# Designing a nanobody against a lactococcin 972 family bacteriocin

A binding site built mostly from beta strands poses an awkward chemical problem, because oily and polar side chains lie side by side and a partner has to suit both. On this target, a lactococcin 972 family bacteriocin from Arthrobacter, aromatic rings and valines shared the surface with a glutamate, serines and asparagines.

Target sequence: MSFKKKFALLGLTAALSAGALAPAMAASMNVGGGVLEYGTNGSVAYSNYFHARMNHYSTVQANGANYSSGCTVANAWSFKSVTQIPGVSYQYFYNFC

Starting nanobody: QVQLQESGGGLVQAGGSLRLSCAASGTTLGGFSGGWYRQAPGKEREFVATIATSGTTVYADSVKGRFTISRDNAKNTVYLQMNSLKPEDTAVYYCAVHRPSYGPKMYWGQGTQVTVSS

Predicted starting complex, target first:
């Protein structure tokens, strides 16, 4: 509930897992005052975040391992993608830095 | 290669409305997120609005409730409806798009001038 609870309300997003058949999925949502774009497209899993006022980054978590963008200045998109692999579970996050 | 052309700018009185269009060529916009940015003379470019491929929208606080971003994928176009315009909205307005799955490449239009007189 400590660090992760704070992210879950403002910075953590629920994400759909890709199964062994790697179905394509694309979504976005308003979170933390910004826009999180996330999902899979059959080739990559991605997490992109935009915030107009705060420096930020975005993360793709693949089977528990985190892959993050660098800290991105306000008023710009952060981007992160990883190769999509069948059977891997993906989750998507953002945070401020 | 993606080319974007903004149109619909011009001179308008305070309280008036304008609709900006951003037409794409060289690709279809169905897989892109769209956005509008603006830059007043001597100021940094600032975010105005974005619309994701899903249709989810975000607005800068200064335009929320007055501006509406939309898209028409069949016409390959992103729009910005600007209502209740203020002199502070005077700027060059730029359309920008990116493909969410393919890294940080942003494609920008050349801009269209919006001038709001008091």
């Amino acid at each position: 509930m400590s660090f992760k609870k704070k992210f879950a309300l403002l910075g953590l997003t629920a994400a759909l897992s890709a199964g062994a058949l790697a179905p394509a999925m694309a979504a976005s949502m308003n979170v933390g005052g910004g826009v999180l774009e996330y999902g899979t497209n059959g080739s990559v899993a991605y997490s992109n975040y935009f915030h107009a006022r705060m420096n930020h980054y975005s993360t793709v978590q693949a089977n528990g391992a985190n892959y993050s963008s660098g800290c991105t200045v306000a008023n710009a998109w952060s981007f992160k993608s990883v190769t999509q692999i069948p059977g891997v579970s993906y989750q998507y996050f953002y945070n401020f830095c | 290669q993606v080319q974007l052309q903004e149109s619909g700018g011009g001179l308008v009185q305070a309280g008036g409305s304008l609709r900006l269009s951003c037409a794409a060529s060289g690709t279809t916009l169905g897989g892109f997120s769209g956005g509008w940015y603006r830059q007043a003379p001597g100021k940094e470019r600032e975010f105005v609005a974005t619309i994701a491929t899903s249709g989810t929208t975000v607005y800068a606080d200064s335009v929320k409730g007055r501006f509406t971003i939309s898209r028409d994928n069949a016409k390959n176009t992103v729009y910005l409806q600007m209502n209740s315009l203020k002199p502070e909205d005077t700027a060059v307005y730029y359309c920008a798009v990116h493909r969410p799955s393919y890294g940080p490449k942003m494609y920008w239009g050349q801009g269209t001038q919006v001038t709001v007189s008091s």

All structures here were computed, and each mutation's effect was judged from a model's assessment of the interface, with nothing measured. Residues are numbered sequentially along each chain, without an antibody numbering scheme.

In the starting model, the nanobody's three binding loops, CDR1 to CDR3, all reached the target. Its Ser33 and His98 hydrogen-bonded to the target's Glu37, while CDR3 lay across the nearby aromatic rings. Each variant was made from the running best, initially this design, and compared with it.

1. With phenylalanine in place of Ala52 and glutamate in place of Gly103, the nanobody was predicted to bind worse. The original residues, in CDR2 and CDR3, had only grazed the target's Ser28 and Phe79, respectively. The variant could not be placed reliably, so the rigid ring, the new charge or both may have been responsible.

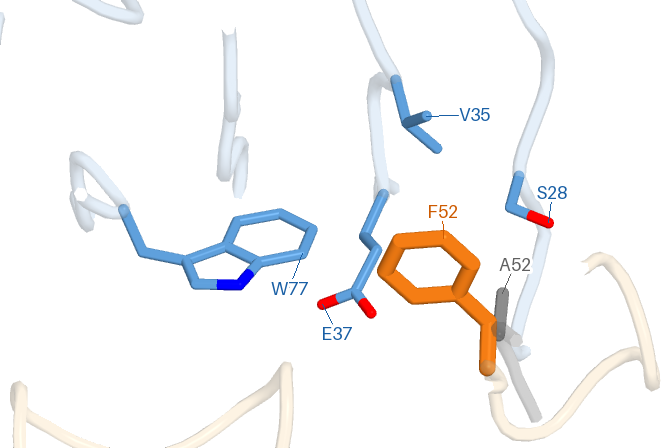
Phenylalanine (orange) in place of Ala52 (gray), with target Ser28, Val35, Glu37 and Trp77 in blue. Each close-up shows one of several predicted models, with close polar atoms joined by dashes; the description keeps to bonds found in a majority of the models.

2. Isoleucine in place of Pro100, in CDR3, underperformed in silico. Proline had rested against the target's Glu37 and Tyr46 while its backbone hydrogen-bonded to Asn48. Isoleucine kept only the Tyr46 contact, suggesting that proline's ring held the loop in a useful shape.

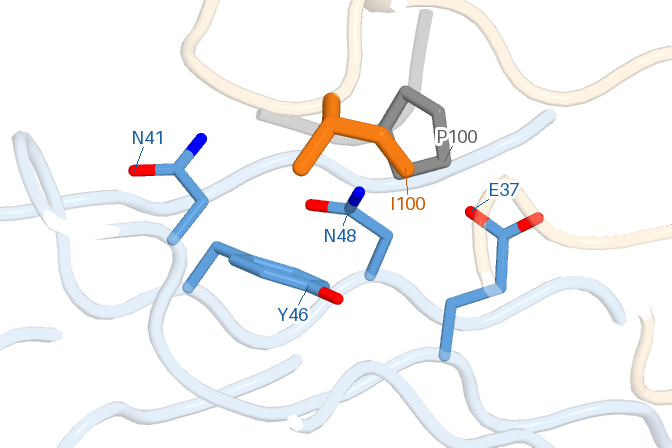
Isoleucine in place of Pro100, with target Glu37, Tyr46 and Asn48.

3. Asparagine in place of His98, together with arginine in place of Ser101, gave worse predicted binding. In CDR3, histidine had bonded to the target's Glu37 and touched Trp77 and Phe79, while serine had bonded to Asn41 and touched Val44. No dependable binding arrangement emerged, and the two mutations' effects could not be separated.

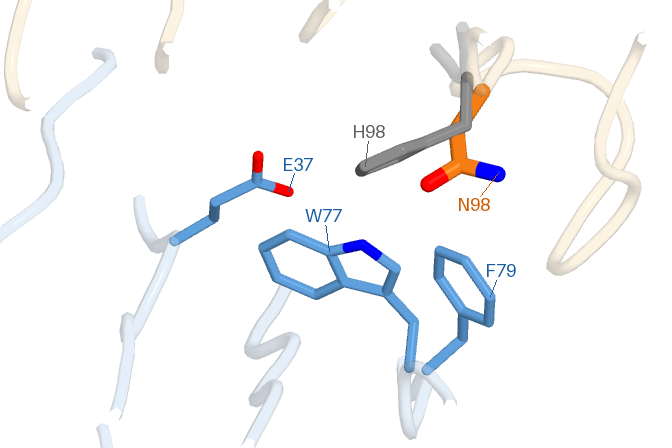
Asparagine in place of His98, overlaid on the earlier pose, with target Glu37, Trp77 and Phe79.

4. Two CDR2 mutations, leucine in place of Ala52 and arginine in place of Thr57, left predicted binding about the same. Leucine reached the target's Glu37 and Trp77, and the nanobody's Met106 picked up target Phe79. Position 57 had no lasting contact before or after. The added packing brought no net gain, for reasons the contacts did not reveal, and the pair was dropped.

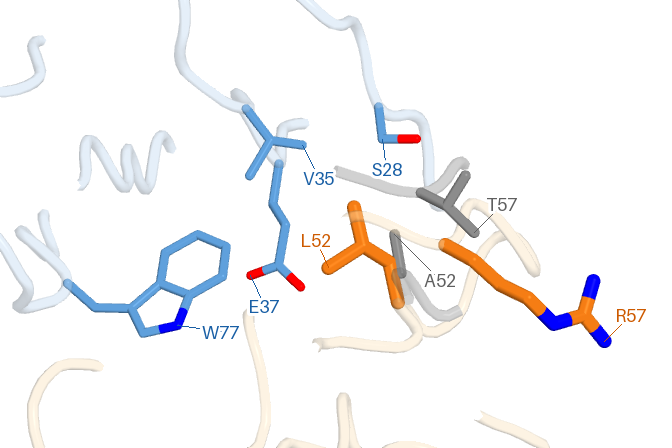
Leucine in place of Ala52 and arginine in place of Thr57, with target Ser28, Val35, Glu37 and Trp77.

5. Aspartate in place of Ser33, in CDR1, was predicted to bind far worse. Serine had hydrogen-bonded to the target's Glu37, and the variant found no convincing fit. Replacing a hydrogen bond donor with a carboxylate probably set two negative charges against each other.

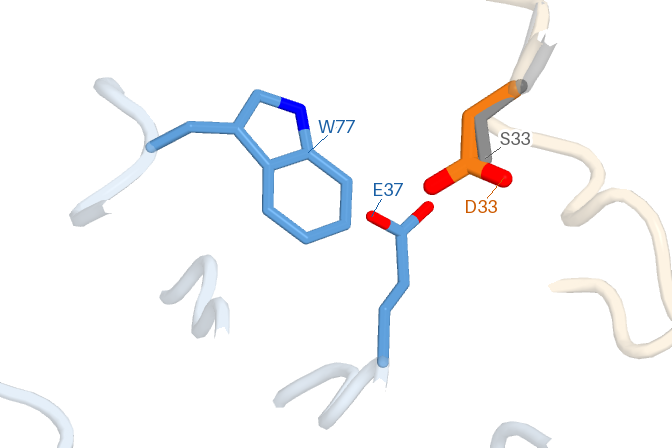
Aspartate in place of Ser33, overlaid on the earlier pose, with target Glu37 and Trp77.

6. Serine in place of Thr57 performed on a par with the running best in silico and was not kept. Neither residue consistently touched the target, so losing threonine's methyl group apparently mattered little.

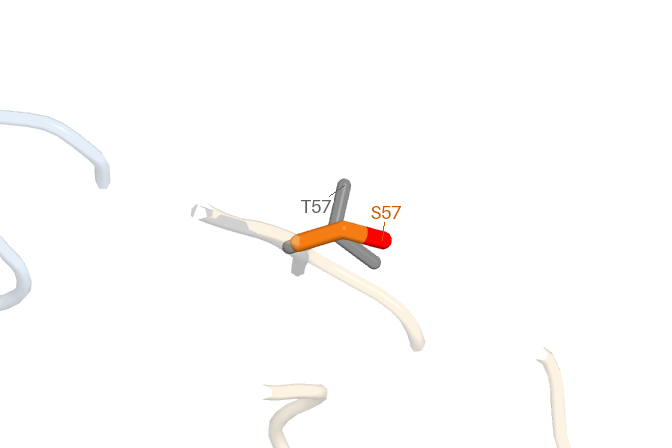
Serine in place of Thr57, with no target residue near enough to draw.

7. Methionine in place of His98 underperformed by a wide margin in silico, leaving the complex without a trustworthy model. Methionine can lie against aromatic rings such as the target's Trp77 and Phe79, but its side chain cannot donate a hydrogen bond to Glu37. Histidine probably suited this spot because it did both jobs.

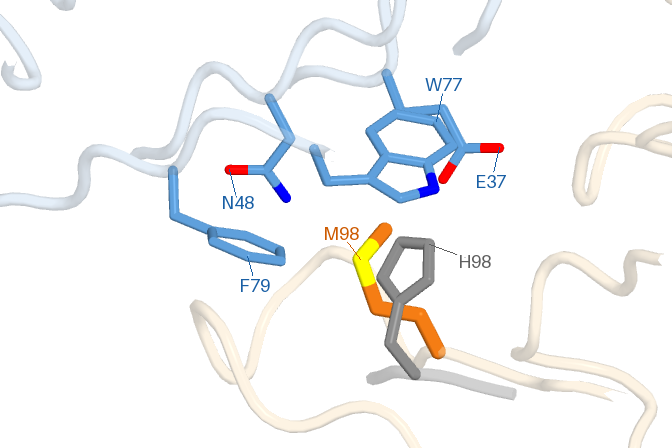
Methionine in place of His98, with target Glu37, Trp77 and Phe79.

8. Glycine in place of Ser101 made little difference to predicted binding and was set aside. Serine's hydrogen bond to the target's Asn41 and its contact with Val44 gave way to glancing touches, and the nanobody's Pro100 lost its backbone bond to target Asn48. Neither hydrogen bond therefore seemed essential.

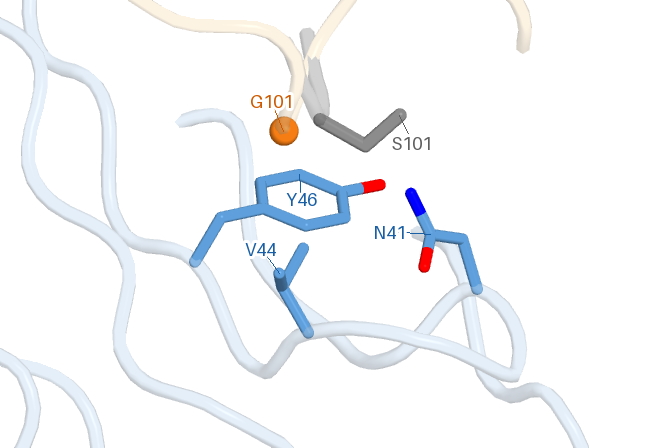
Glycine in place of Ser101, with target Asn41, Val44 and Tyr46.

9. With lysine in place of Pro100, predicted binding was far worse. A positive charge near the target's Glu37 might look attractive, but the variant had no well-defined position on the target. Any attraction was probably outweighed by losing proline's rigidity and its compact fit against Glu37 and Tyr46.

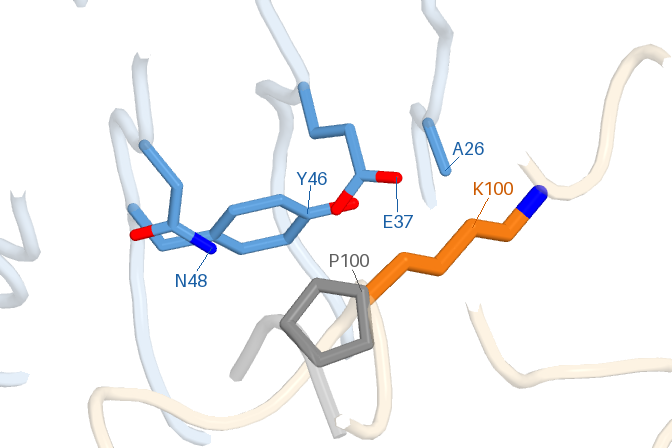
Lysine in place of Pro100, with target Glu37, Tyr46 and Asn48.

10. Alanine in place of Ser101, combined with proline in place of Gly103, outperformed the running best in silico. Alanine exchanged serine's contacts with the target's Asn41 and Val44 for packing against Tyr46. Glycine had skimmed target Phe79, whereas proline made no persistent contact, though it may have stiffened CDR3. Neither mutation could be credited alone, and both were carried forward.

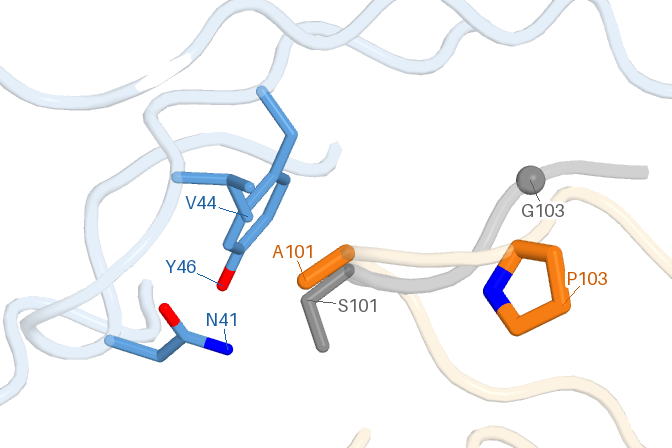
Alanine in place of Ser101 and proline in place of Gly103, with target Asn41, Val44 and Tyr46.

11. Tryptophan in place of Ala52 was predicted to bind far worse. Alanine had just brushed the target's Ser28 and Glu37, and the variant could not be positioned with any certainty. As with the earlier phenylalanine, a broad, rigid ring may have been more than this space could hold.

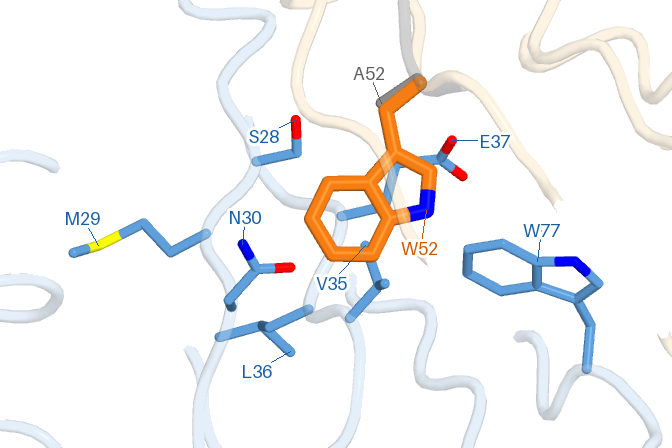
Tryptophan in place of Ala52, overlaid on the earlier pose, with target Ser28, Val35, Glu37 and Trp77.

12. Tyrosine in place of Val58, in CDR2, was predicted to bind better and joined the running best. Valine had touched only the target's Val35. Tyrosine also covered target Gly33, Gly34 and Phe50, and hydrogen-bonded to the target backbone at Gly33 and Ala52. Glycines leave the backbone accessible, which plausibly suited a flat ring tipped with a hydroxyl.

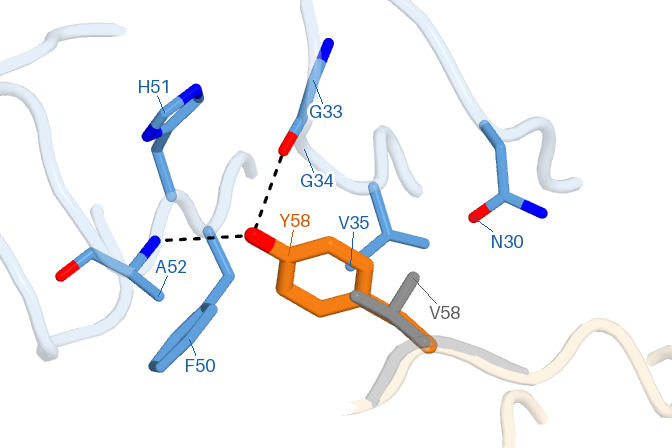
Tyrosine in place of Val58, with target Gly33, Gly34, Val35, Phe50 and Ala52.

13. Alanine in place of Tyr58 underperformed in silico. It touched only the target's Met29 and Val35, and the nanobody shifted. Its Ser54 and Thr56 lost hydrogen bonds to target Ser28, and its Thr57 lost a backbone bond to target Asn30. New contacts from Phe47 to target Val35 and from Ser54 to target Ala26 did not compensate, suggesting that tyrosine had anchored the loop.

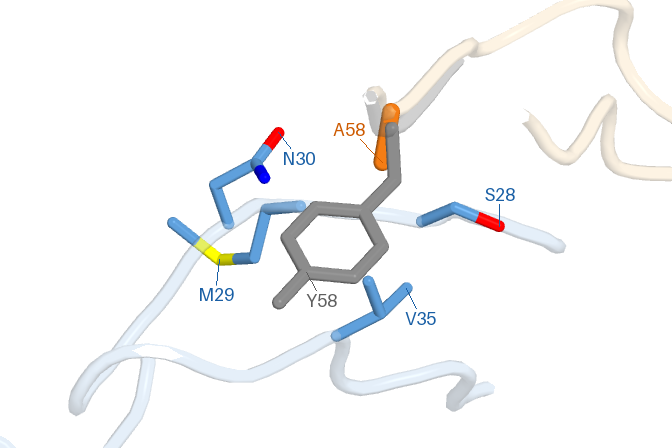
Alanine in place of Tyr58, with the old binder overlaid on the new pose beside target Ser28, Met29, Asn30 and Val35.

14. Arginine in place of Tyr58 gave far worse predicted binding. It kept the bond to the target's Gly33 and some packing, but lost tyrosine's contacts with target Gly34, Phe50 and Ala52, although the nanobody's Phe47 now touched the last of these. It also brought a positive charge near the target's Arg53, and that repulsion may explain why it cost more than alanine.

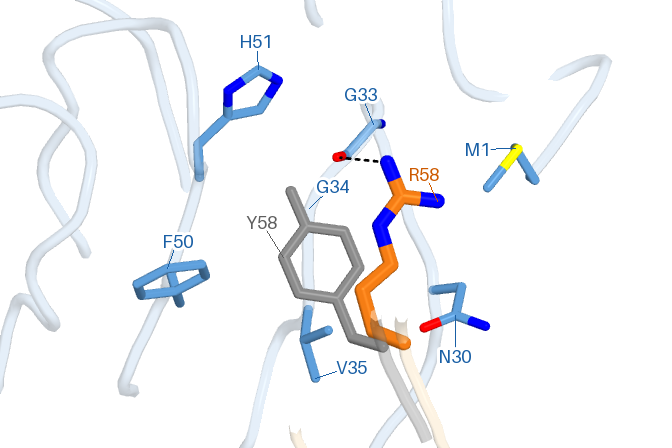
Arginine in place of Tyr58, with target Gly33, Gly34, Val35 and Phe50.

15. With glutamine in place of Thr53, in CDR2, the variant underperformed in silico. Threonine had hardly met the target's Ala26, whereas glutamine made a backbone hydrogen bond to Glu37, and the nanobody's Phe47 and Thr50 gained contacts too. However, its Thr56, Thr57 and Tyr58 lost bonds to target Ser28, Asn30 and Gly33, respectively. That row of bonds was apparently worth more than the additions.

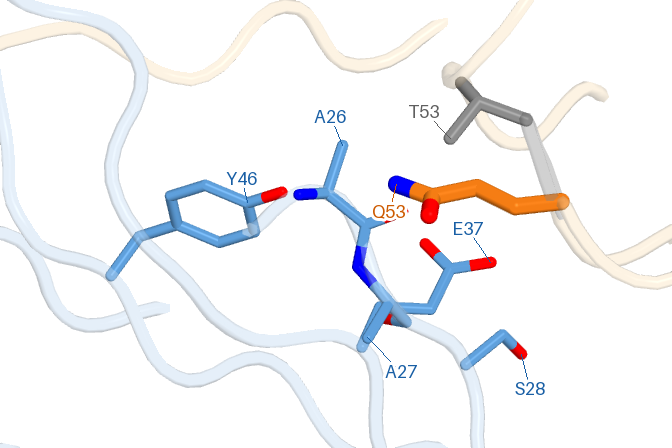
Glutamine in place of Thr53, with target Ala26, Ser28 and Glu37.

16. Threonine in place of Ser54, also in CDR2, outperformed the running best in silico and was kept. The hydrogen bond to the target's Ser28 survived, and new packing appeared against Ala26 and Ala27. The extra methyl group probably added nonpolar contact without sacrificing the hydroxyl's role.

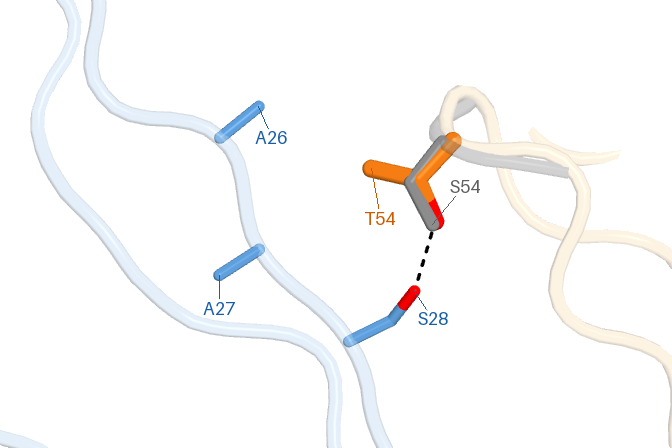
Threonine in place of Ser54, with target Ala26, Ala27 and Ser28.

17. Asparagine in place of Tyr58 was predicted to bind worse. It hydrogen-bonded to the target's Asn30 and touched Val35, but gave up tyrosine's bonds to the target backbone and its wider packing. The nanobody's Thr54 also lost contact with target Ala26. A short polar side chain seemed unable to stand in for the ring.

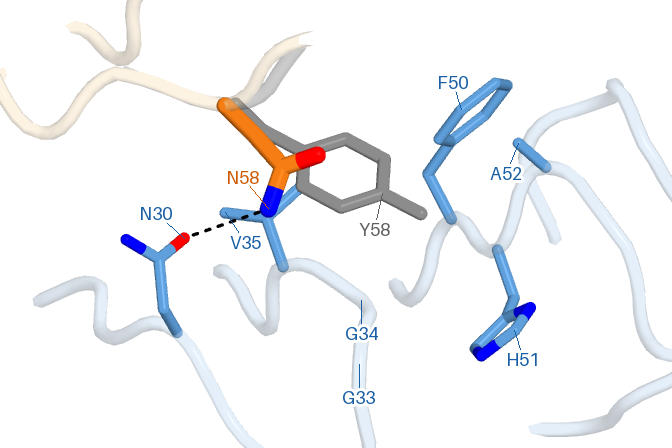
Asparagine in place of Tyr58, with target Asn30, Gly33, Val35 and Phe50.

18. Leucine in place of Ala52 was predicted to bind better and was retained. Where alanine had scarcely reached the target's Ser28 and Glu37, leucine settled against Val35, Glu37 and Trp77, and the nanobody's Thr54 gained packing with target Ser28. Leucine probably filled the gap more adaptably than an aromatic ring. Its neutral showing in variant 4 could have reflected either the accompanying arginine or the absence of the later mutations.

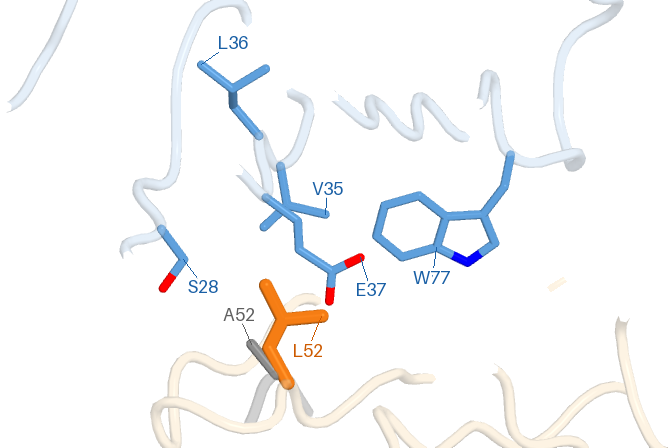
Leucine in place of Ala52, with target Ser28, Val35, Glu37 and Trp77.

That last variant was the overall best, carrying Leu52, Thr54, Tyr58, Ala101 and Pro103. It was predicted to bind far better than the starting nanobody, and its interface was modelled with confidence.

Final nanobody: QVQLQESGGGLVQAGGSLRLSCAASGTTLGGFSGGWYRQAPGKEREFVATILTTGTTYYADSVKGRFTISRDNAKNTVYLQMNSLKPEDTAVYYCAVHRPAYPPKMYWGQGTQVTVSS

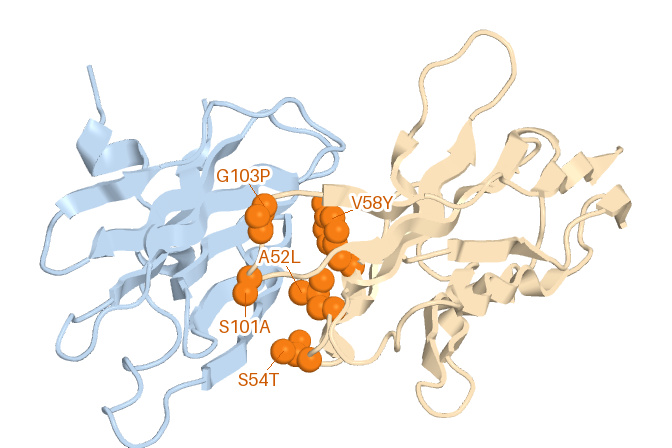
The final complex, with the target in pale blue, the nanobody in pale orange and the mutated side chains as orange spheres.

The predictions favored a binder that gave the target's Glu37 hydrogen bond partners and covered the rings around it. The nanobody's Ser33 and His98 supplied the bonds, while His98, Pro100, Ala101, Pro104 and Met106 together covered target Tyr46, Trp77 and Phe79. In the final model the framework took part as well, with Tyr37 and Phe47 against target Phe50 and Asp61 in a salt bridge with target Arg53, though no mutation tested these.

In CDR2, the predictions favored a medium-sized aliphatic side chain at position 52, threonine's hydroxyl and methyl at 54, and tyrosine at 58, where it could both cover the target's Gly33 to Val35 stretch and bond to the backbone. They argued against aromatic bulk at nanobody position 52, a negative charge at 33, a small or positively charged side chain at 58, and giving up His98 or Pro100. They also disfavored adding contacts at the expense of the hydrogen bonds that held CDR2 along the target.